The target is a DUF559 domain-containing protein.

Target sequence: MREATDEPFLALRHALRCLDHEGITVVCDSLLNISRRALAGEPVVEVLTPTEVEAAFDGAPAHIRRCLDRCDARADSGTETMIRLRLRSKRVKVEPQAAIPGVGRVDALVGDRLIIEADSVEHHLTEAGFRKDRRKDREAARQGLLHMRLTYQDVVYNWPETEAAIMSAIRDGHHRAPRRRNAV

Starting minibinder: ERERERAIRELVREVEKEIEEYAEREGLKGFDLDLWLFASIDEDGTVTGVLFFNVNFFSDDDNESLVIFIIFRVSKDGEITITYLAAKKYKKKR

In silico complex, binder last:
């Protein structure tokens, strides 16, 4: 790289001034994710420790510091973080990186029955190989779980339509339970 | 949105090319890339975003890593500007 490069700590402090709360959270999630994976022995290098990530917020306004409370080191992509934050802002339950018996790990379990999986940024932008797991899809269907795959474009460019589809799927997956099925 | 997506794709590809060239110059056998993207669209159609490349090079003895952090903006017509760039090399100990 070029000889006149900034430190990652300074990059994070810069991000606090020029990104919105969602962007700040994505950056922090990426750093925390890498730190967790490095500590677990994965072949990645820790860039900033969790303590250093927190320290970057020294002197920041309270509304910026609150981004730390929304971070989740389990997120494996910026798209996952964006989905989590947007759905939780609408009071929707989101379990990131959920482990579902028989199915395996999924990007998010939304509500009780909706699996959301997002194309990785690497796949979308680098034309990297296909990453679908058809066995996972079949098992989710067998268990009656709804499965929605989102592209990067769905999240970044078409969110209102995507959100509407998600909310509709949540209602369908809930099996009309909220209405009491009286007749039930 | 096609023009903006194309601009972002081109930026990623340019960075990948530099990483590939670096690996070739250093005699490294290849690399894994862990790429993160954030993008947000403003009212005027400008996208502000972040690309975070965490690159792990393969070698026989030690592993080397490279981190590249980019903040960028993309105008509605696909013009991209890098507003911030940080990069740092790391060496892993075995």
């Amino acid at each position: 790289m070029r000889e006149a490069t900034d430190e990652p700590f300074l990059a994070l402090r810069h991000a606090l001034r020029c990104l919105d709360h969602e962007g700040i959270t994505v950056v922090c999630d990426s750093l925390l994710n890498i730190s967790r994976r490095a500590l677990a022995g994965e072949p990645v290098v820790e860039v900033l420790t969790p303590t250093e990530v927190e320290a970057a917020f020294d002197g920041a306004p309270a509304h910026i510091r609150r981004c730390l409370d929304r971070c989740d080191a389990r997120a494996d992509s910026g798209t996952e973080t964006m989905i989590r934050l947007r759905l939780r802002s609408k009071r929707v339950k989101v379990e990131p990186q959920a482990a579902i018996p028989g199915v395996g790990r999924v990007d998010a379990l939304v509500g009780d029955r909706l699996i959301i999986e997002a194309d990785s940024v690497e796949h979308h932008l680098t034309e990297a190989g296909f990453r679908k797991d058809r066995r996972k899809d079949r098992e989710a269907a067998r268990q009656g779980l709804l499965h929605m795959r989102l592209t990067y474009q769905d999240v970044v460019y078409n969110w209102p339509e995507t959100e509407a589809a998600i909310m509709s799927a949540i209602r369908d997956g809930h099996h009309r339970a909220p209405r009491r099925r009286n007749a039930v | 949105e096609r023009e903006r997506e194309r601009a972002i794709r081109e930026l990623v590809r340019e960075v990948e090319k530099e990483i590939e060239e670096y690996a070739e110059r250093e005699g490294l056998k290849g690399f894994d890339l862990d790429l993160w993207l954030f993008a947000s669209i403003d009212e005027d159609g400008t996208v502000t975003g972040v690309l975070f490349f965490n690159v792990n090079f393969f070698s026989d003895d030690d592993n080397e890593s490279l981190v590249i952090f980019i903040i960028f903006r993309v105008s509605k017509d696909g013009e991209i500007t890098i507003t911030y760039l940080a990069a740092k090399k790391y060496k892993k100990k075995r």

All structures described here, and every gain, loss or neutral effect, are computational estimates rather than measurements.

Q: What does F38->Y + F57->Y do? In the binder's first strand, F38 rests against target E22, G23, V26 and M82, while F57, in the second, has no lasting target contact.

A: The pair is predicted to be beneficial, and this mutant becomes the best design so far. Y38 keeps the ring's contacts and adds hydrogen bonds to target D20 and E22, while Y57 stays unengaged. Elsewhere, binder F69 gains target L31, and binder Y84 and A86 lose target D6. A hydroxyl meeting acidic side chains is a plausible cause, though neither change is tested alone.

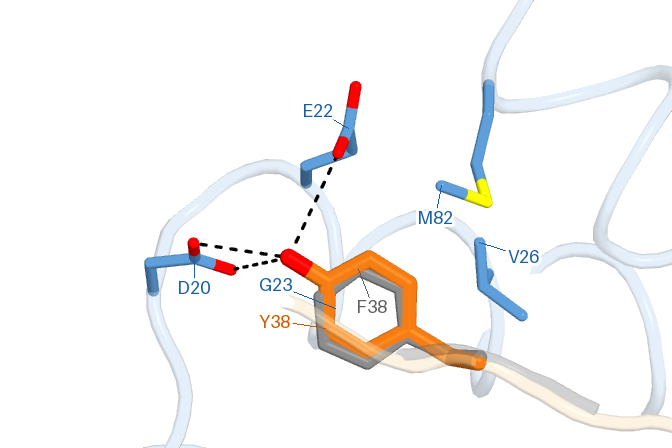
F38->Y, with the old side chain gray, the new one orange, and target D20, E22, G23, V26 and M82 blue. These views use one predicted model apiece and draw its polar contacts as dashes; the text goes by what most predictions agree on, which may be fewer bonds.

Q: Binder F52, in the second strand, lies against S30, L31 and I34 of a target helix. How does F52->L fare?

A: Predicted binding is essentially unchanged, so F52 stays. Leucine only grazes those residues, and binder F69 loses target L31. Close hydrophobic packing at position 52 seems to contribute little.

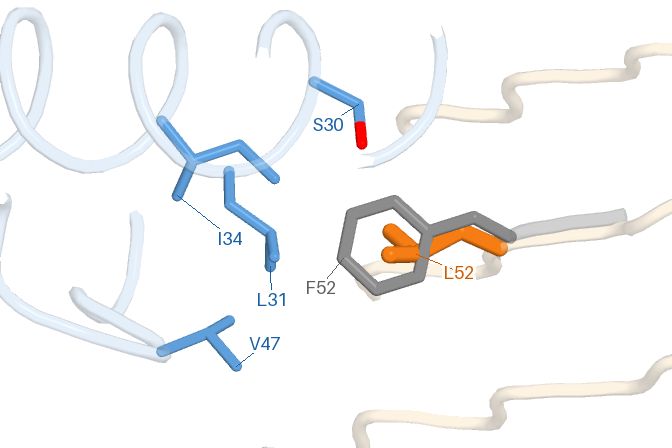
F52->L beside target S30, L31, I34 and V47.

Q: What about W36->Y? This first-strand tryptophan spans target D29, S30, N33 and the stretch from A75 to G78.

A: The mutant underperforms in silico and is dropped. Tyrosine hydrogen-bonds to target N33 and retains S30, D76 and S77, but loses D29, A75 and G78. The new bond probably cannot replace the broad surface of tryptophan's double ring.

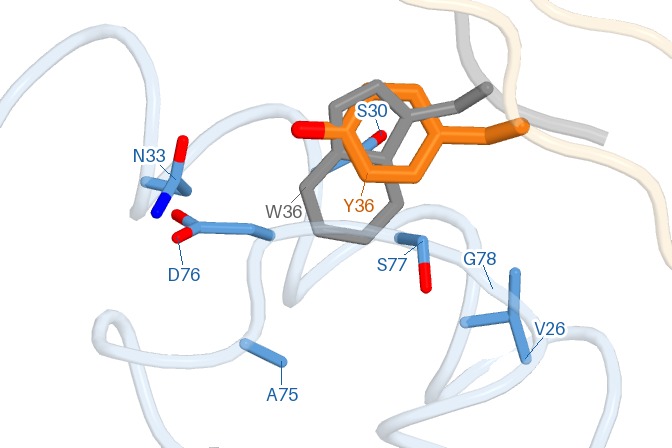
W36->Y among target S30, N33 and A75 to G78.

Q: What happens with F52->H, which replaces the binder ring lying against target S30, L31 and I34?

A: Predicted binding is improved, and H52 joins Y38 and Y57 in the best design so far. Histidine gives up target L31 and I34 but stays against S30 and hydrogen-bonds to it, while binder F69 gains target P8. Since leucine is neutral here, the site appears to reward a polar partner for the serine more than hydrophobic bulk.

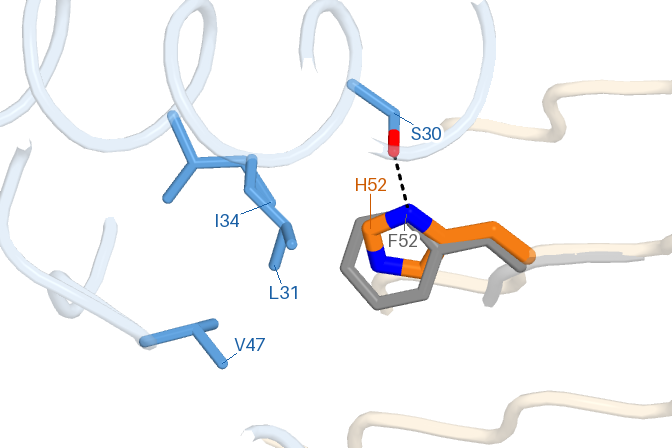
F52->H with target S30, L31, I34 and V47.

Q: In the binder's fourth strand, Y84 touches target A11 and H14. What is the effect of Y84->H?

A: It is predicted to be neutral and is not kept. Histidine preserves both contacts and adds a hydrogen bond to target D6. That bond may be worth little more than the bonds to water it replaces.

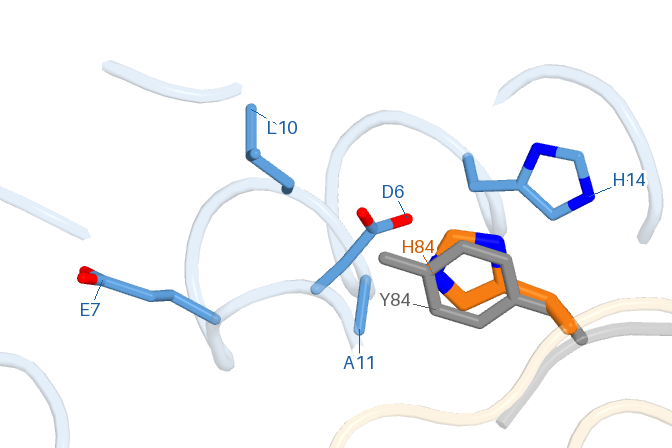
Y84->H near target D6, A11 and H14.

Q: How does A87->K compare, at a fourth-strand position that only brushes target E7?

A: There is no predicted gain or loss, and alanine remains. Lysine also just skims E7, so the opposite charges probably never pair closely enough to matter.

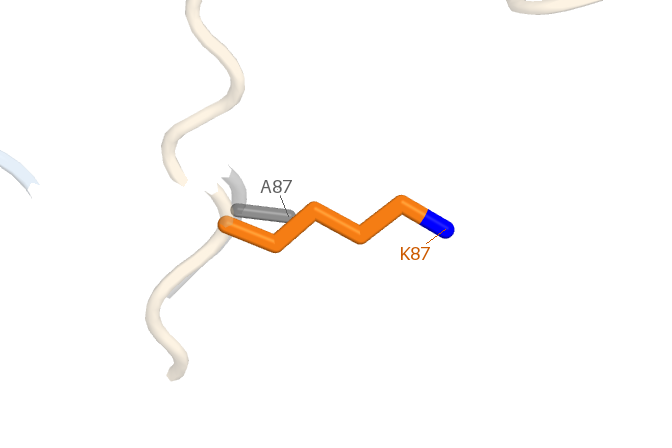
A87->K, with no target residue near enough to be shown.

Q: Further along that strand, binder K91 makes glancing contact with target V45. What does the charge reversal K91->E do?

A: The mutant performs about the same in silico and is set aside. Glutamate finds no stable partner on the target, suggesting that this position is peripheral.

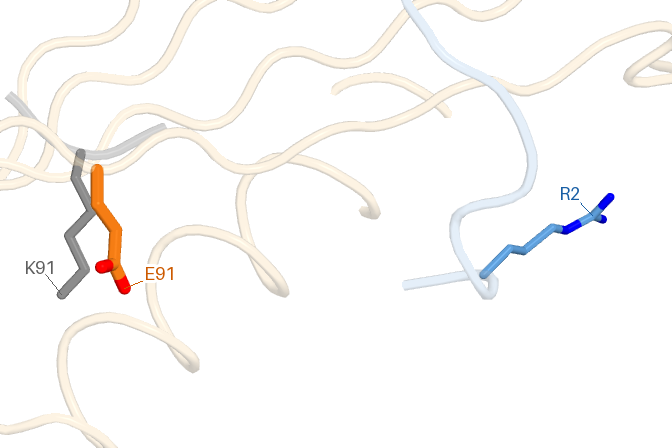
K91->E shown with target R2.

Q: Binder Y38 hydrogen-bonds to target D20 and E22 and lies against G23, V26 and M82. What follows from Y38->R?

A: The result is a large predicted loss, so tyrosine stays. Arginine forms salt bridges with both acids and keeps most of the packing, but brings its positive charge close to target R86. That repulsion, together with the missing aromatic ring, may outweigh the salt bridges.

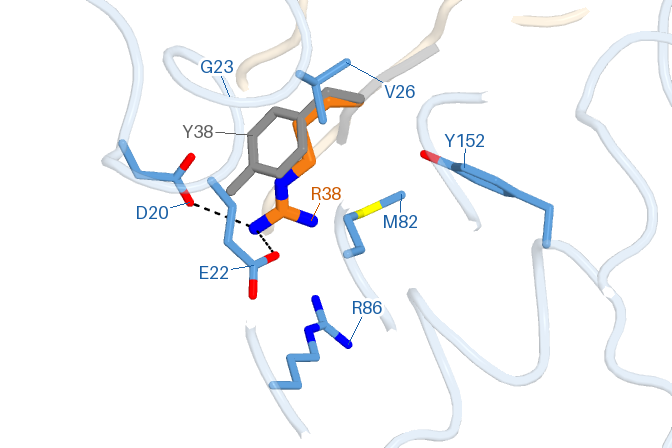
Y38->R among target D20, E22, V26, M82 and R86.

Q: What comes of V50->A, which shortens a second-strand side chain touching target L19 and V27?

A: The computed effect is neutral, and valine is retained. Alanine hardly reaches either residue, while binder H52 picks up target L31. The small hydrophobic contact may be dispensable, or offset by this nearby adjustment.

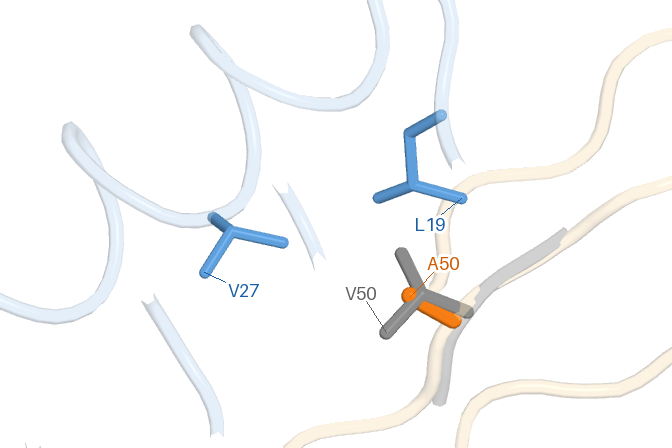
V50->A facing target L19 and V27.

Q: Binder N56, also in the second strand, meets V44 in a target loop. How does N56->L perform?

A: Predicted binding stays about level, and the change is not adopted. Leucine touches target P43 instead, and binder Y84 and A86 regain target D6, the tyrosine through a hydrogen bond. At the loop, this looks like an even trade.

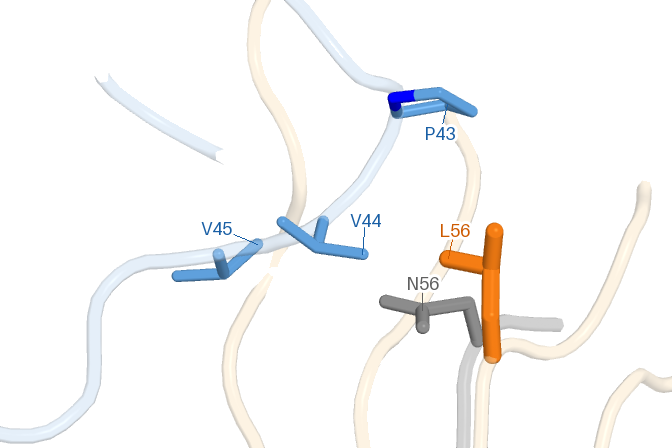
N56->L alongside target P43, V44 and V45.

Q: And L35->M, where the first-strand leucine sits against target V121?

A: This change is predicted to be neutral, leaving leucine in place. Methionine keeps V121 and extends to target E122 and L125, while binder E5 loses target Y157. The extra reach may be balanced by the cost of ordering a more flexible side chain.

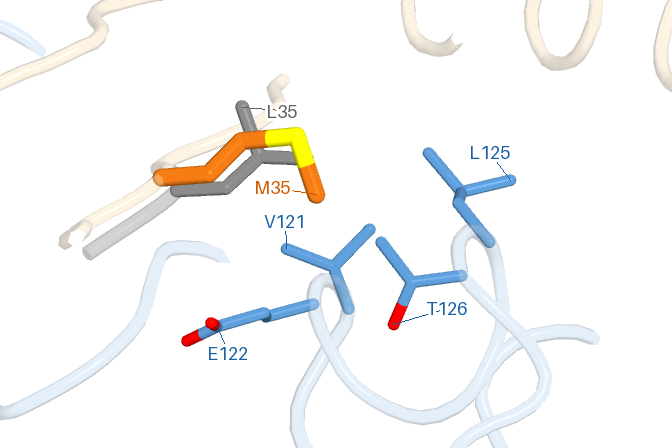
L35->M near target V121, E122, L125 and T126.

Q: What does D32->E + I41->V do in the binder's first strand? D32 has no persistent target contact, and I41 touches target Y157.

A: Together they leave predicted binding much the same, and neither is carried forward. E32 remains unengaged and the shorter V41 loses Y157, while binder R9 gains target L125. The isoleucine's contact seems inessential, at least in this combination.

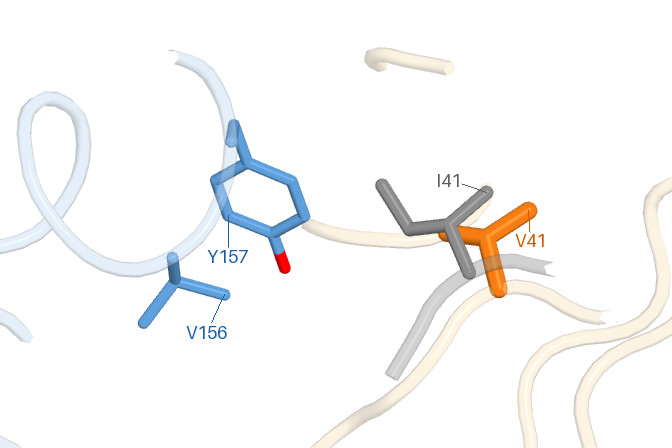
I41->V beside target V156 and Y157.

Q: Binder N54 leans on target I34 from the second strand. What is the result of N54->E?

A: It is neutral in silico, so asparagine stays. Glutamate holds I34 and adds a salt bridge to target R37, but binder S65 and V67 lose target V45 and V47, respectively. These effects may cancel.

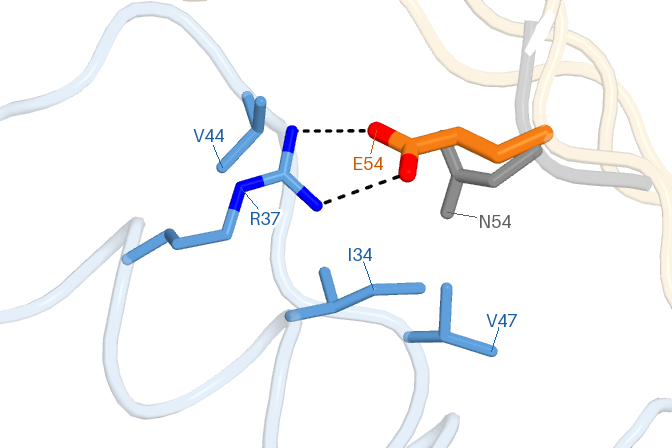
N54->E with target I34, R37, V44 and V47.

Q: How does Y38->E + K93->V fare? Binder Y38 hydrogen-bonds to target D20 and E22 and touches G23, V26 and M82, while K93, in the binder's tail, has no regular target partner.

A: The pair is computed to be strongly unfavorable and is discarded. E38 keeps most of the packing, but replaces the hydrogen bonds with a negative charge beside both acids. V93 remains unengaged. Binder Y84 and A86 regain target D6, and binder I71 loses target H14. Repulsion and ring loss at position 38 are the likeliest causes, although that change is not isolated.

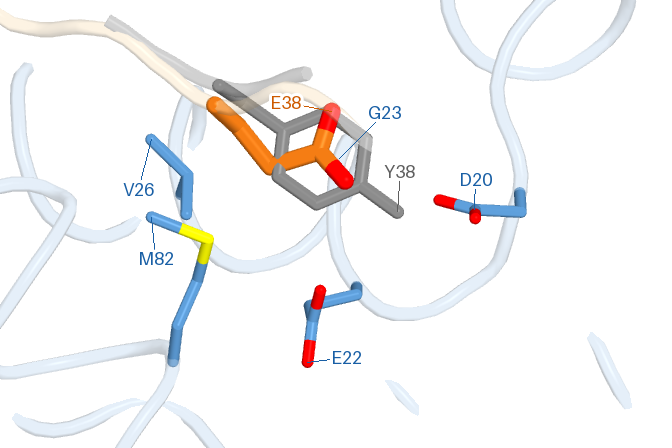
Y38->E among target D20, E22, G23, V26 and M82.

Q: What about D32->K, reversing the charge of a first-strand residue with no settled target contact?

A: No clear gain or loss is predicted, and aspartate is kept. Lysine comes near the positive target R37, but a flexible side chain at the edge of the interface can probably tolerate this.

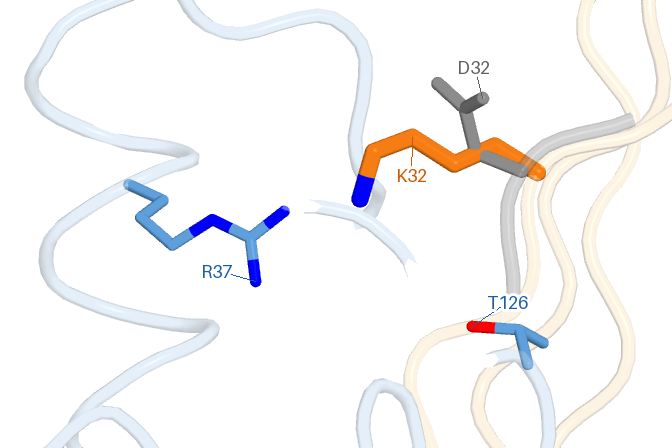
D32->K near target R37 and T126.

Q: What happens with F69->W + A87->K? In the binder's third strand, F69 contacts target P8, A11, V27 and L31, while binder A87 only grazes target E7.

A: Predicted binding is reduced, and neither change is kept. Tryptophan trades target P8 for L12, and K87 makes no lasting contact. Binder K88 gains a salt bridge to target E7, but binder H52 loses its packing against target S30, and binder I71 loses target H14 and C18. Because A87->K alone is neutral, the larger ring is the likely cause, perhaps by displacing its neighbors.

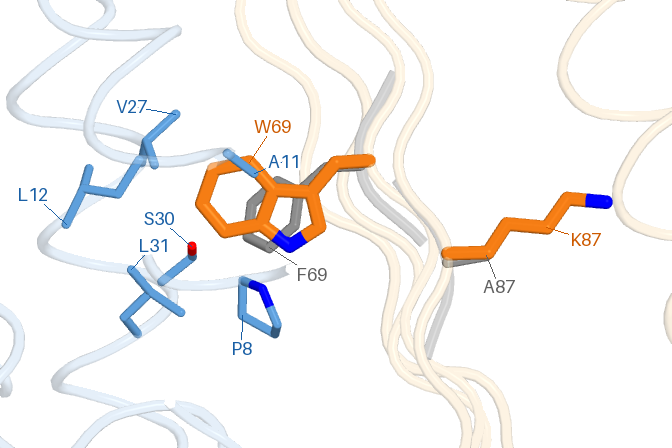
F69->W + A87->K with target P8, A11, L12, V27, S30 and L31.

The best design overall carries F38->Y + F52->H + F57->Y. It outperforms the starting design in silico, and its interface is modelled with confidence.

Final sequence: ERERERAIRELVREVEKEIEEYAEREGLKGFDLDLWLYASIDEDGTVTGVLHFNVNYFSDDDNESLVIFIIFRVSKDGEITITYLAAKKYKKKR

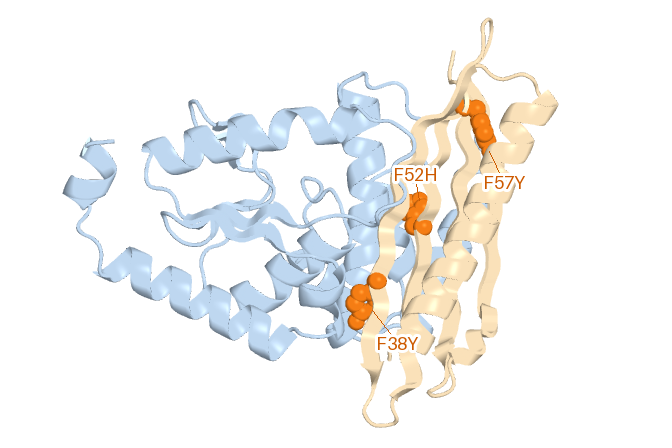
The whole final complex, with the target pale blue, the binder pale orange and the side chains that differ from the start as orange spheres.

Against this target, the predictions favor strands that present well-fitted rings to its helices. On the binder, position 36 prefers tryptophan's broad surface, reaching from target D29 to the loop around D76. Position 38 does best with tyrosine, an uncharged ring that covers target G23, V26 and M82 while hydrogen-bonding to D20 and E22. Position 52 favors histidine as a partner for target S30, and phenylalanine appears to be a suitable size at 69, between target P8, A11, V27 and L31.

The predictions argue against a smaller ring at binder position 36, arginine at 38 and, judging from paired changes, glutamate at 38 and a bulkier ring at 69. The surrounding positions tried are more tolerant, but extra hydrogen bonds, salt bridges or packing there bring no clear predicted gain.